Scientist: The target is a PA2169 family four-helix-bundle protein from the Alteromonas/Salinimonas group, possibly a single domain of it: MSNQTPQVDKVTDIIKVMNGGIEFYQDGIEKVSQQNLKAMFTRMITEKQEAIAALQPYAVSEQGDAETDSDWTVDVRNMYTNLLGALSSNKDHTYVDQLEEVEDKVLEAIDDALEENQPANCATELRRVRVRMQQCHDEMKSLQDATA

The starting design is a 79-residue minibinder: SEKDKIYRLLLYRLKLIKELAEIDPNIDDDKVIKDFHRLLDIFSYVEKNDDIDFEYIERELKKFAKKLKKKIKEVKAQQ

The predicted pose of the binder on its target:
Amino acid sequence: MSNQTPQVDKVTDIIKVMNGGIEFYQDGIEKVSQQNLKAMFTRMITEKQEAIAALQPYAVSEQGDAETDSDWTVDVRNMYTNLLGALSSNKDHTYVDQLEEVEDKVLEAIDDALEENQPANCATELRRVRVRMQQCHDEMKSLQDATA
Amino acid sequence: SEKDKIYRLLLYRLKLIKELAEIDPNIDDDKVIKDFHRLLDIFSYVEKNDDIDFEYIERELKKFAKKLKKKIKEVKAQQ
Repeated sequence: MSNQTPQVDKVTDIIKVMNGGIEFYQDGIEKVSQQNLKAMFTRMITEKQEAIAALQPYAVSEQGDAETDSDWTVDVRNMYTNLLGALSSNKDHTYVDQLEEVEDKVLEAIDDALEENQPANCATELRRVRVRMQQCHDEMKSLQDATA
Repeated sequence: SEKDKIYRLLLYRLKLIKELAEIDPNIDDDKVIKDFHRLLDIFSYVEKNDDIDFEYIERELKKFAKKLKKKIKEVKAQQ
């Protein structure tokens, strides 16, 4: 019977989704018209920057350096939203709708990492980050409903 | 991964469509718009599925890039 040693895994995937999300929110601030949306997007950026700061030490443990790349599916979604927004009569809703999908992907990436045999300190930080990201998701979901 | 390669190819083609839309006042070509929707269908398919014919998708994406690059060159030559 072999022993499994906990190792940090999939934390870099979370950070890539968050990096892509930050870029997407930044682009959204430039495109949406309502000040409350710009303010909300700014708060989402701040929340993700803080989460990334908490997770980068574990990315260093996982891959040897900080994670600075973006997730490709988030980047494709960002570009898709830019083009769809140019065609839409409700650009604000278009951005909110697609950014809520990014919040789903953030939670999905954290959950995938929590399924791994993480060191206890990493798992604790992932759960703490998840609580904050769940709130981000719920706020964007409410905004998605309000702008429909 | 093979999916990551496809996503990179998709992103490049979307950037080409954006460039074309910015420089071509006659972008209402139904065929180009149809190709745009085809790219979105490919993205959705690859995102949702694990059993993907990557060689076929790469060939289709190369066709899209060739068409888009040709059109961009034609539009720029008219400026």

How does it sit on the target?

Colleague: The prediction gives it no reliable placement. All the structures and binding outcomes here are computed, not measured. Each candidate is built on the best design so far, the parent, and compared with it.

Scientist: Is the candidate with R8K and F36V a predicted improvement or a regression?

Colleague: A large improvement, and it becomes the parent. The binder now has a defined pose, with Lys8 in its first helix against the target's Trp72, and Val36 in its second against the target's Tyr80, Leu83 and Leu84. A smaller nonpolar side chain may fit that patch better than phenylalanine, but the changes come together, so neither can take the credit.

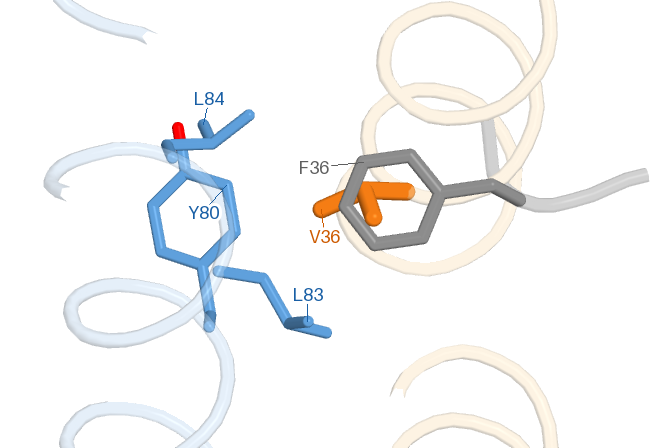
F36V beside the target's Tyr80, Leu83 and Leu84, with the old side chain gray, the new one orange and target residues blue. Here and below, any dashes link polar atoms that lie close in one sampled model; the discussion ignores those that don't recur across predictions.

Scientist: What happens to affinity when E47L is introduced?

Colleague: Predicted affinity falls sharply. Glu47, in the binder's second helix, forms a salt bridge with the target's Arg77. Leucine has no charge to offer, and the candidate has no dependable pose, which suggests that the pairing helps anchor the binder.

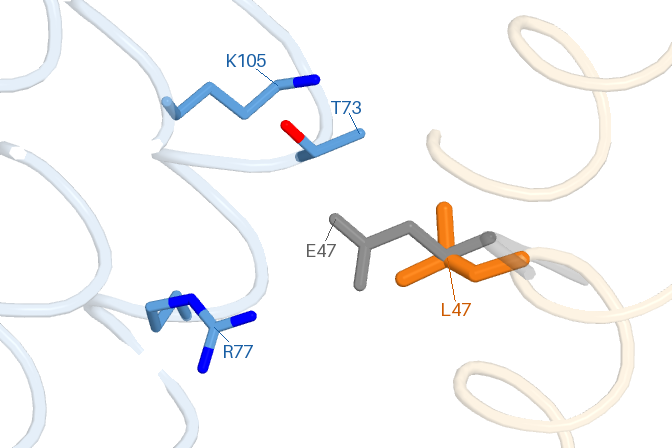
E47L laid onto the parent's pose, near the target's Thr73, Arg77 and Lys105.

Scientist: Rate K8M with F43Y: helps, hurts, or neutral?

Colleague: It hurts predicted binding badly, leaving no clear placement. In the parent, Lys8 lies against the target's Trp72, and Phe43, in the second helix, against the target's Thr73 and Val76. Tyrosine adds a hydroxyl that may be costly to bury, though replacing the lysine could also matter.

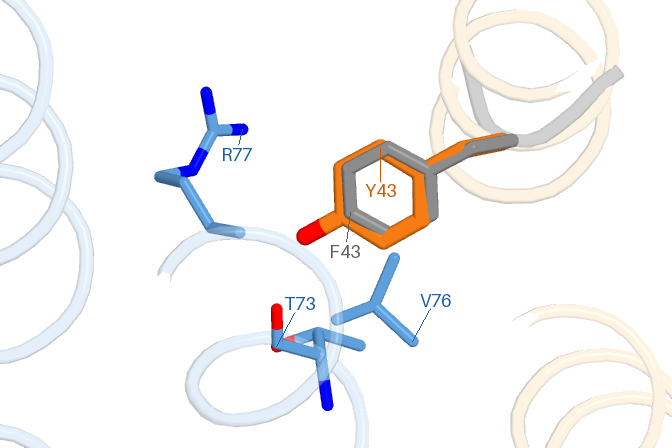
F43Y laid onto the parent's pose, near the target's Thr73, Val76 and Arg77.

Scientist: Would V36L hurt the binder's grip?

Colleague: No, it is predicted to improve it, and Leu36 is carried forward. It meets the same target residues as valine, Tyr80, Leu83 and Leu84, while the binder's Leu14 gains a contact with the target's Val76. Leucine reaches one carbon farther and favors a helix more, so it probably fills this hydrophobic patch more comfortably.

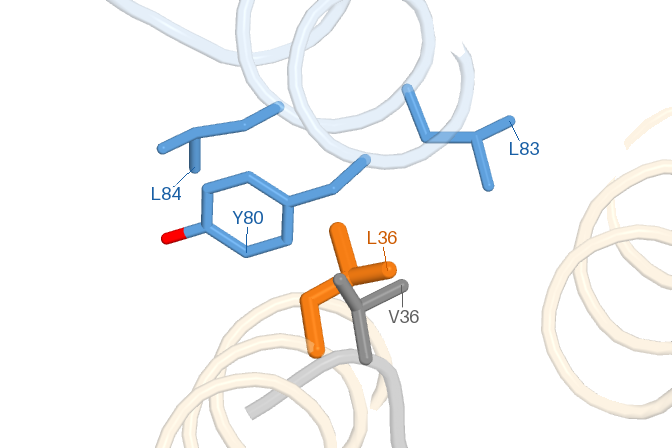
V36L beside the target's Tyr80, Leu83 and Leu84.

Scientist: Is Y7W with L11V an improvement or a regression?

Colleague: A large predicted regression, with no settled pose. In the parent's first helix, Tyr7 rests on the target's Trp72 and Thr73, and Leu11 spans the target's Trp72, Asp75, Val76 and Met79. Tryptophan may crowd its neighbors, valine may fall short of that broad surface, or both.

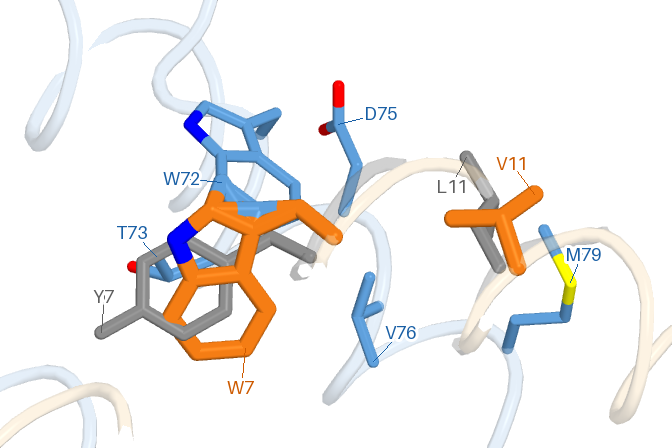
L11V and Y7W beside the target's Trp72, Thr73, Asp75, Val76 and Met79.

Scientist: What do L36W and F43Q together do to affinity?

Colleague: Computed affinity drops steeply, and the placement becomes uncertain. Both changes alter second-helix packing, that of Leu36 on the target's Tyr80, Leu83 and Leu84, and that of Phe43 on the target's Thr73 and Val76. Extra bulk at one site or a polar amide at the other could be responsible.

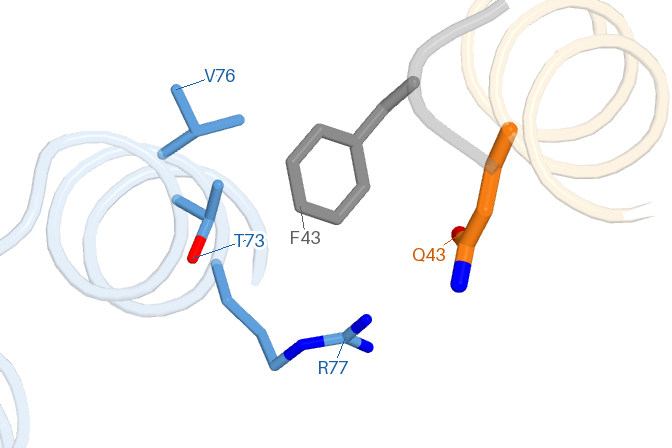
F43Q laid onto the parent's pose, near the target's Thr73, Val76 and Arg77.

Scientist: Does L14K help, hurt, or make no difference?

Colleague: It greatly hurts modelled binding. Leu14, in the binder's first helix, nestles among the target's Val76, Met79, Tyr80 and Leu83. Lys14 makes no consistent contact, and the binder adopts a different pose, plausibly because burying a charge among those largely nonpolar side chains costs too much.

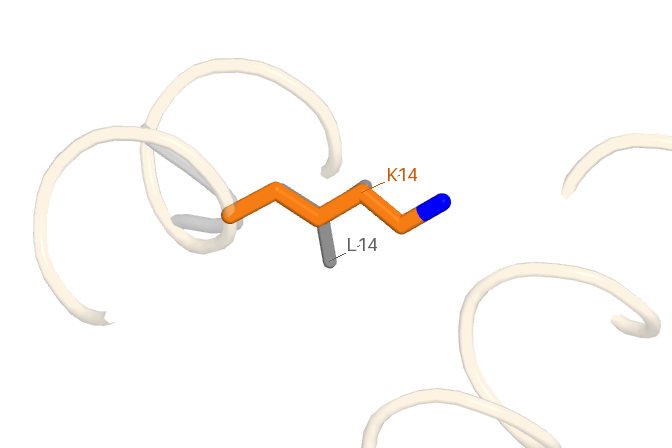
L14K with the parent laid onto the candidate's pose, and no target residue near enough to draw.

Scientist: Would Y7T with L36I loosen the binder's hold?

Colleague: Yes, predicted binding is far weaker, and no trustworthy pose emerges. Threonine removes the ring that Tyr7 lays on the target's Trp72 and Thr73. Isoleucine matches leucine's size but branches nearer the backbone, which may alter its fit on the target's Tyr80, Leu83 and Leu84. Valine branches there too and supports a pose, so I wouldn't blame branching alone.

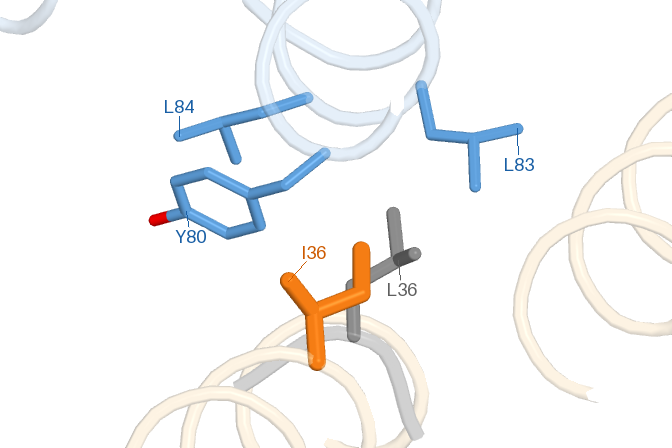
L36I beside the target's Tyr80, Leu83 and Leu84.

Scientist: In terms of binding, is F43L with S44I an improvement or a regression?

Colleague: A large predicted improvement, and both changes join the parent. Leu43 keeps phenylalanine's contacts with the target's Thr73 and Val76 and adds Arg77. Ile44 only grazes that arginine, where serine had no lasting contact. Elsewhere, the binder's Ile33 and His37 gain the target's Leu84, and the binder's Leu40 gains Arg77. The second helix seems to seat better along its length, though either change could be behind that.

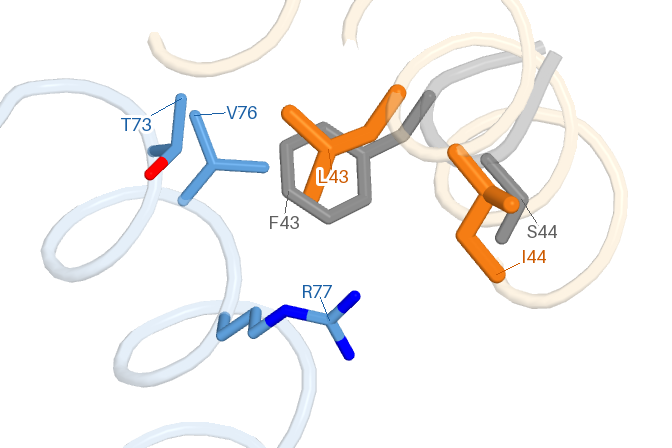
F43L and S44I beside the target's Thr73, Val76 and Arg77.

Scientist: What happens to affinity with L11K and L36F?

Colleague: It is predicted to fall a long way, and the binder has no definite position. Lysine puts a charge where Leu11 covers the target's Trp72, Val76 and Met79, although the target's Asp75 is also adjacent. Phenylalanine restores the starting bulk opposite the target's Tyr80, Leu83 and Leu84. Either could spoil the packing.

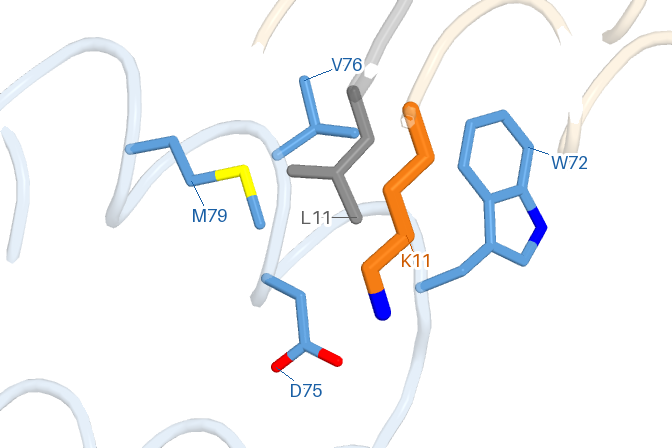
L11K beside the target's Trp72, Asp75, Val76 and Met79.

Scientist: How would you rate L36W alone: helpful, harmful, or neutral?

Colleague: Very harmful to predicted binding. Leu36 fits against the target's Tyr80, Leu83 and Leu84, whereas Trp36 leaves the binder without a convincing pose. This time the change is isolated, and the likely reading is that the site has too little room for a double ring.

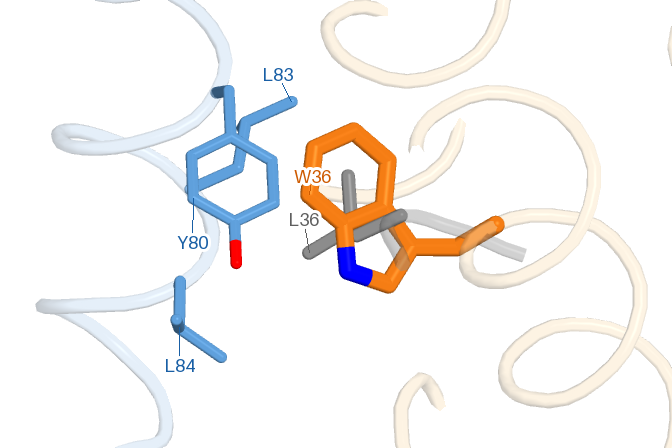
L36W laid onto the parent's pose, near the target's Tyr80, Leu83 and Leu84.

Scientist: Would D29K hurt the grip?

Colleague: No, binding is expected to hold steady, and the parent keeps Asp29. Either residue, early in the binder's second helix, touches the target's Leu87. That partner is uncharged, which may be why reversing the charge matters so little.

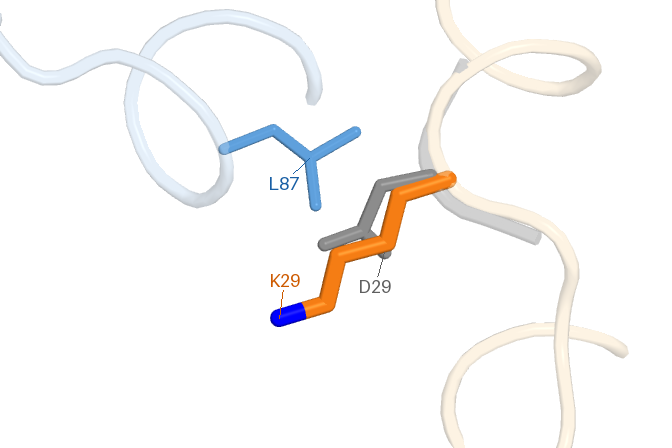
D29K beside the target's Leu87.

Scientist: Is L36Q an improvement or a regression over the parent?

Colleague: A large regression in computed binding. Gln36 still touches the target's Tyr80, Leu83 and Leu84, so the contacts alone don't explain it. Presumably its amide gives up hydrogen bonds to water and finds little compensation on that greasy patch.

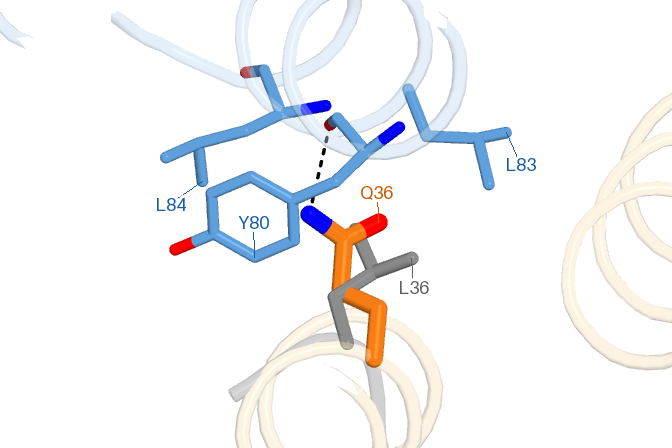
L36Q beside the target's Tyr80, Leu83 and Leu84.

Scientist: How does affinity respond to D4N with K8G?

Colleague: Predicted affinity stays about level, and the parent is unchanged. In the binder's first helix, Asn4 touches the target's Trp72 as aspartate does, while Gly8 hardly reaches it. The binder's Leu11 also loses the target's Met79. Apparently the Lys8 side chain is dispensable in this setting.

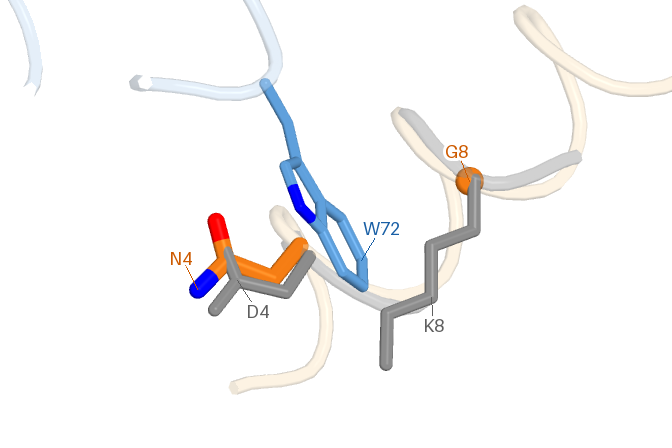
D4N and K8G beside the target's Trp72.

Scientist: Rate K18D with L40P: helps, hurts, or neutral?

Colleague: It hurts severely in the prediction, which offers no firm pose. The parent's Lys18, in the first helix, leans on the target's Leu83, and its Leu40 lies against the target's Arg77 and Tyr80. Proline lacks the backbone hydrogen-bond donor a helix needs and may distort the second helix. Aspartate lacks lysine's long carbon chain, so it may contribute too.

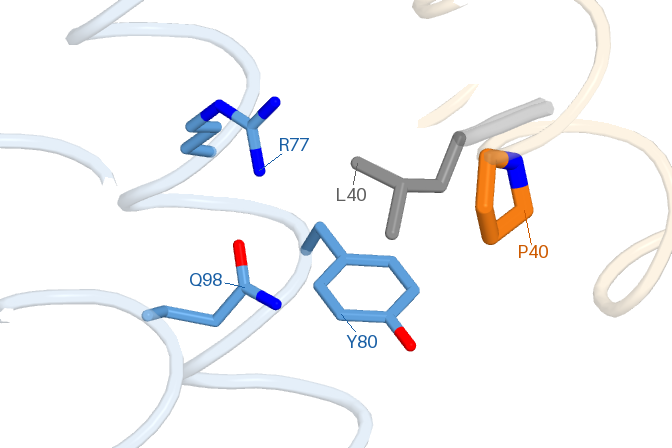
L40P laid onto the parent's pose, near the target's Arg77, Tyr80 and Gln98.

Scientist: Would K18I with E47W weaken binding?

Colleague: Yes, modelled binding is much weaker, and the placement is unresolved. In this parent, Glu47 packs against and hydrogen-bonds to the target's Thr73, and forms salt bridges with the target's Arg77 and Lys105. Tryptophan cannot replace those charge pairs. That agrees with E47L, although changing Lys18, next to the target's Leu83, may add to the loss.

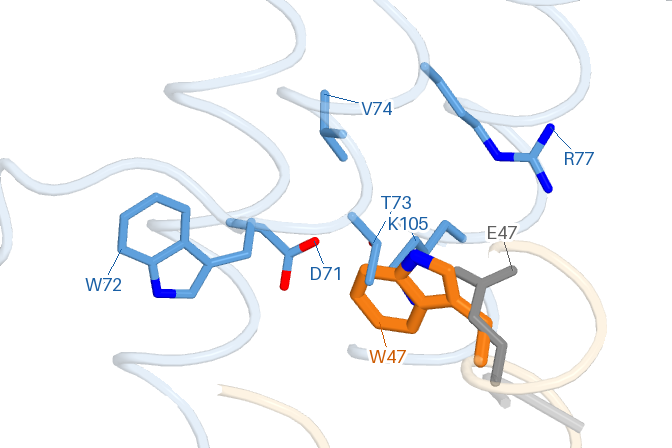
E47W laid onto the parent's pose, near the target's Asp71, Trp72, Thr73, Val74, Arg77 and Lys105.

Scientist: Is K15H with L43F an improvement or a regression?

Colleague: A predicted regression, though a pose survives. His15, in the binder's first helix, keeps lysine's contact with the target's Met79, and Phe43 keeps leucine's with Thr73, Val76 and Arg77. However, the binder's Leu10, Leu40 and Glu47 lose their packing on the target's Val76, Arg77 and Thr73, respectively, while its Lys18 gains Met79. The larger ring may prop the helices away from the target, but an effect of histidine can't be excluded.

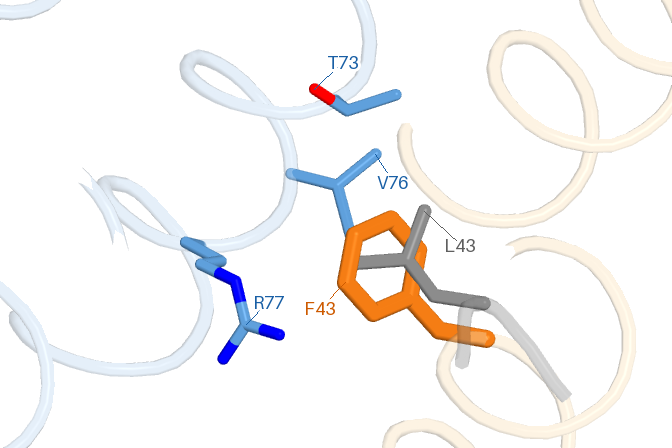
L43F beside the target's Thr73, Val76 and Arg77.

Scientist: What happens to affinity when L11F and L14F are introduced?

Colleague: It holds roughly steady in the prediction, so the parent keeps its leucines. Phe11 still covers the target's Trp72, Asp75, Val76 and Met79, and Phe14 the target's Val76, Met79, Tyr80 and Leu83. The binder's His37 gains packing on Tyr80, while its Lys15 and Leu40 lose the target's Met79 and Arg77, respectively. This surface seems to accept larger nonpolar groups without rewarding them.

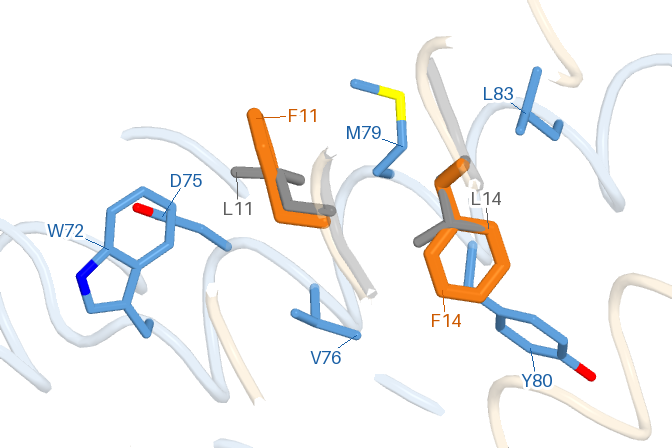
L11F and L14F beside the target's Trp72, Asp75, Val76, Met79, Tyr80 and Leu83.

Scientist: Which design comes out best overall?

Colleague: The one carrying R8K, F36L, F43L and S44I relative to the start. It has a confidently modelled interface and far better predicted binding than the starting design. Its sequence is: SEKDKIYKLLLYRLKLIKELAEIDPNIDDDKVIKDLHRLLDILIYVEKNDDIDFEYIERELKKFAKKLKKKIKEVKAQQ

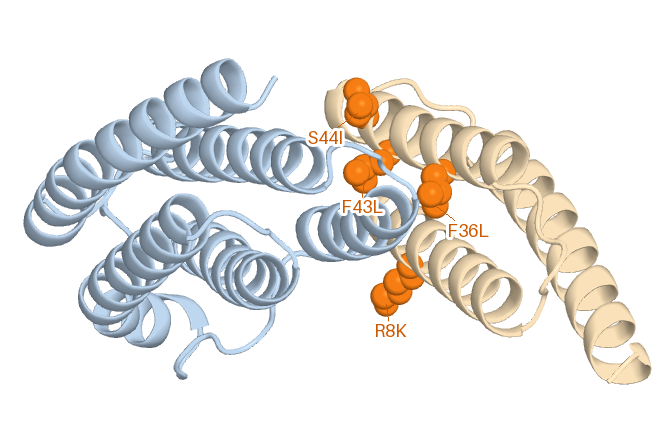
The whole final complex, with the target pale blue, the binder pale orange and side chains that differ from the start as orange spheres.

Scientist: So what does this target want from a binder?

Colleague: The predictions favor two helices laying nonpolar side chains along the target's helical stretch from Trp72 to Leu87. On the binder's first helix, positions 11 and 14 cover the area around the target's Val76 and Met79, with a pair of leucines or phenylalanines doing about equally well. The binder's Tyr7 may matter too, though it is never changed alone.

On the second helix, size appears more restricted. At position 36, facing the target's Tyr80, Leu83 and Leu84, leucine beats valine and far outdoes tryptophan or glutamine. Leucine also looks preferable at 43, alongside Ile44, although that evidence comes from paired changes. Beyond this packing, the predictions favor glutamate at binder position 47, opposite the target's Arg77 and Lys105.

Binder positions 4, 8 and 29 tolerate at least some variation. What the predictions disfavor is a positive charge at 14, a very bulky or polar residue at 36, and loss of the acid at 47, with less direct evidence against lysine or valine at 11 and proline at 40.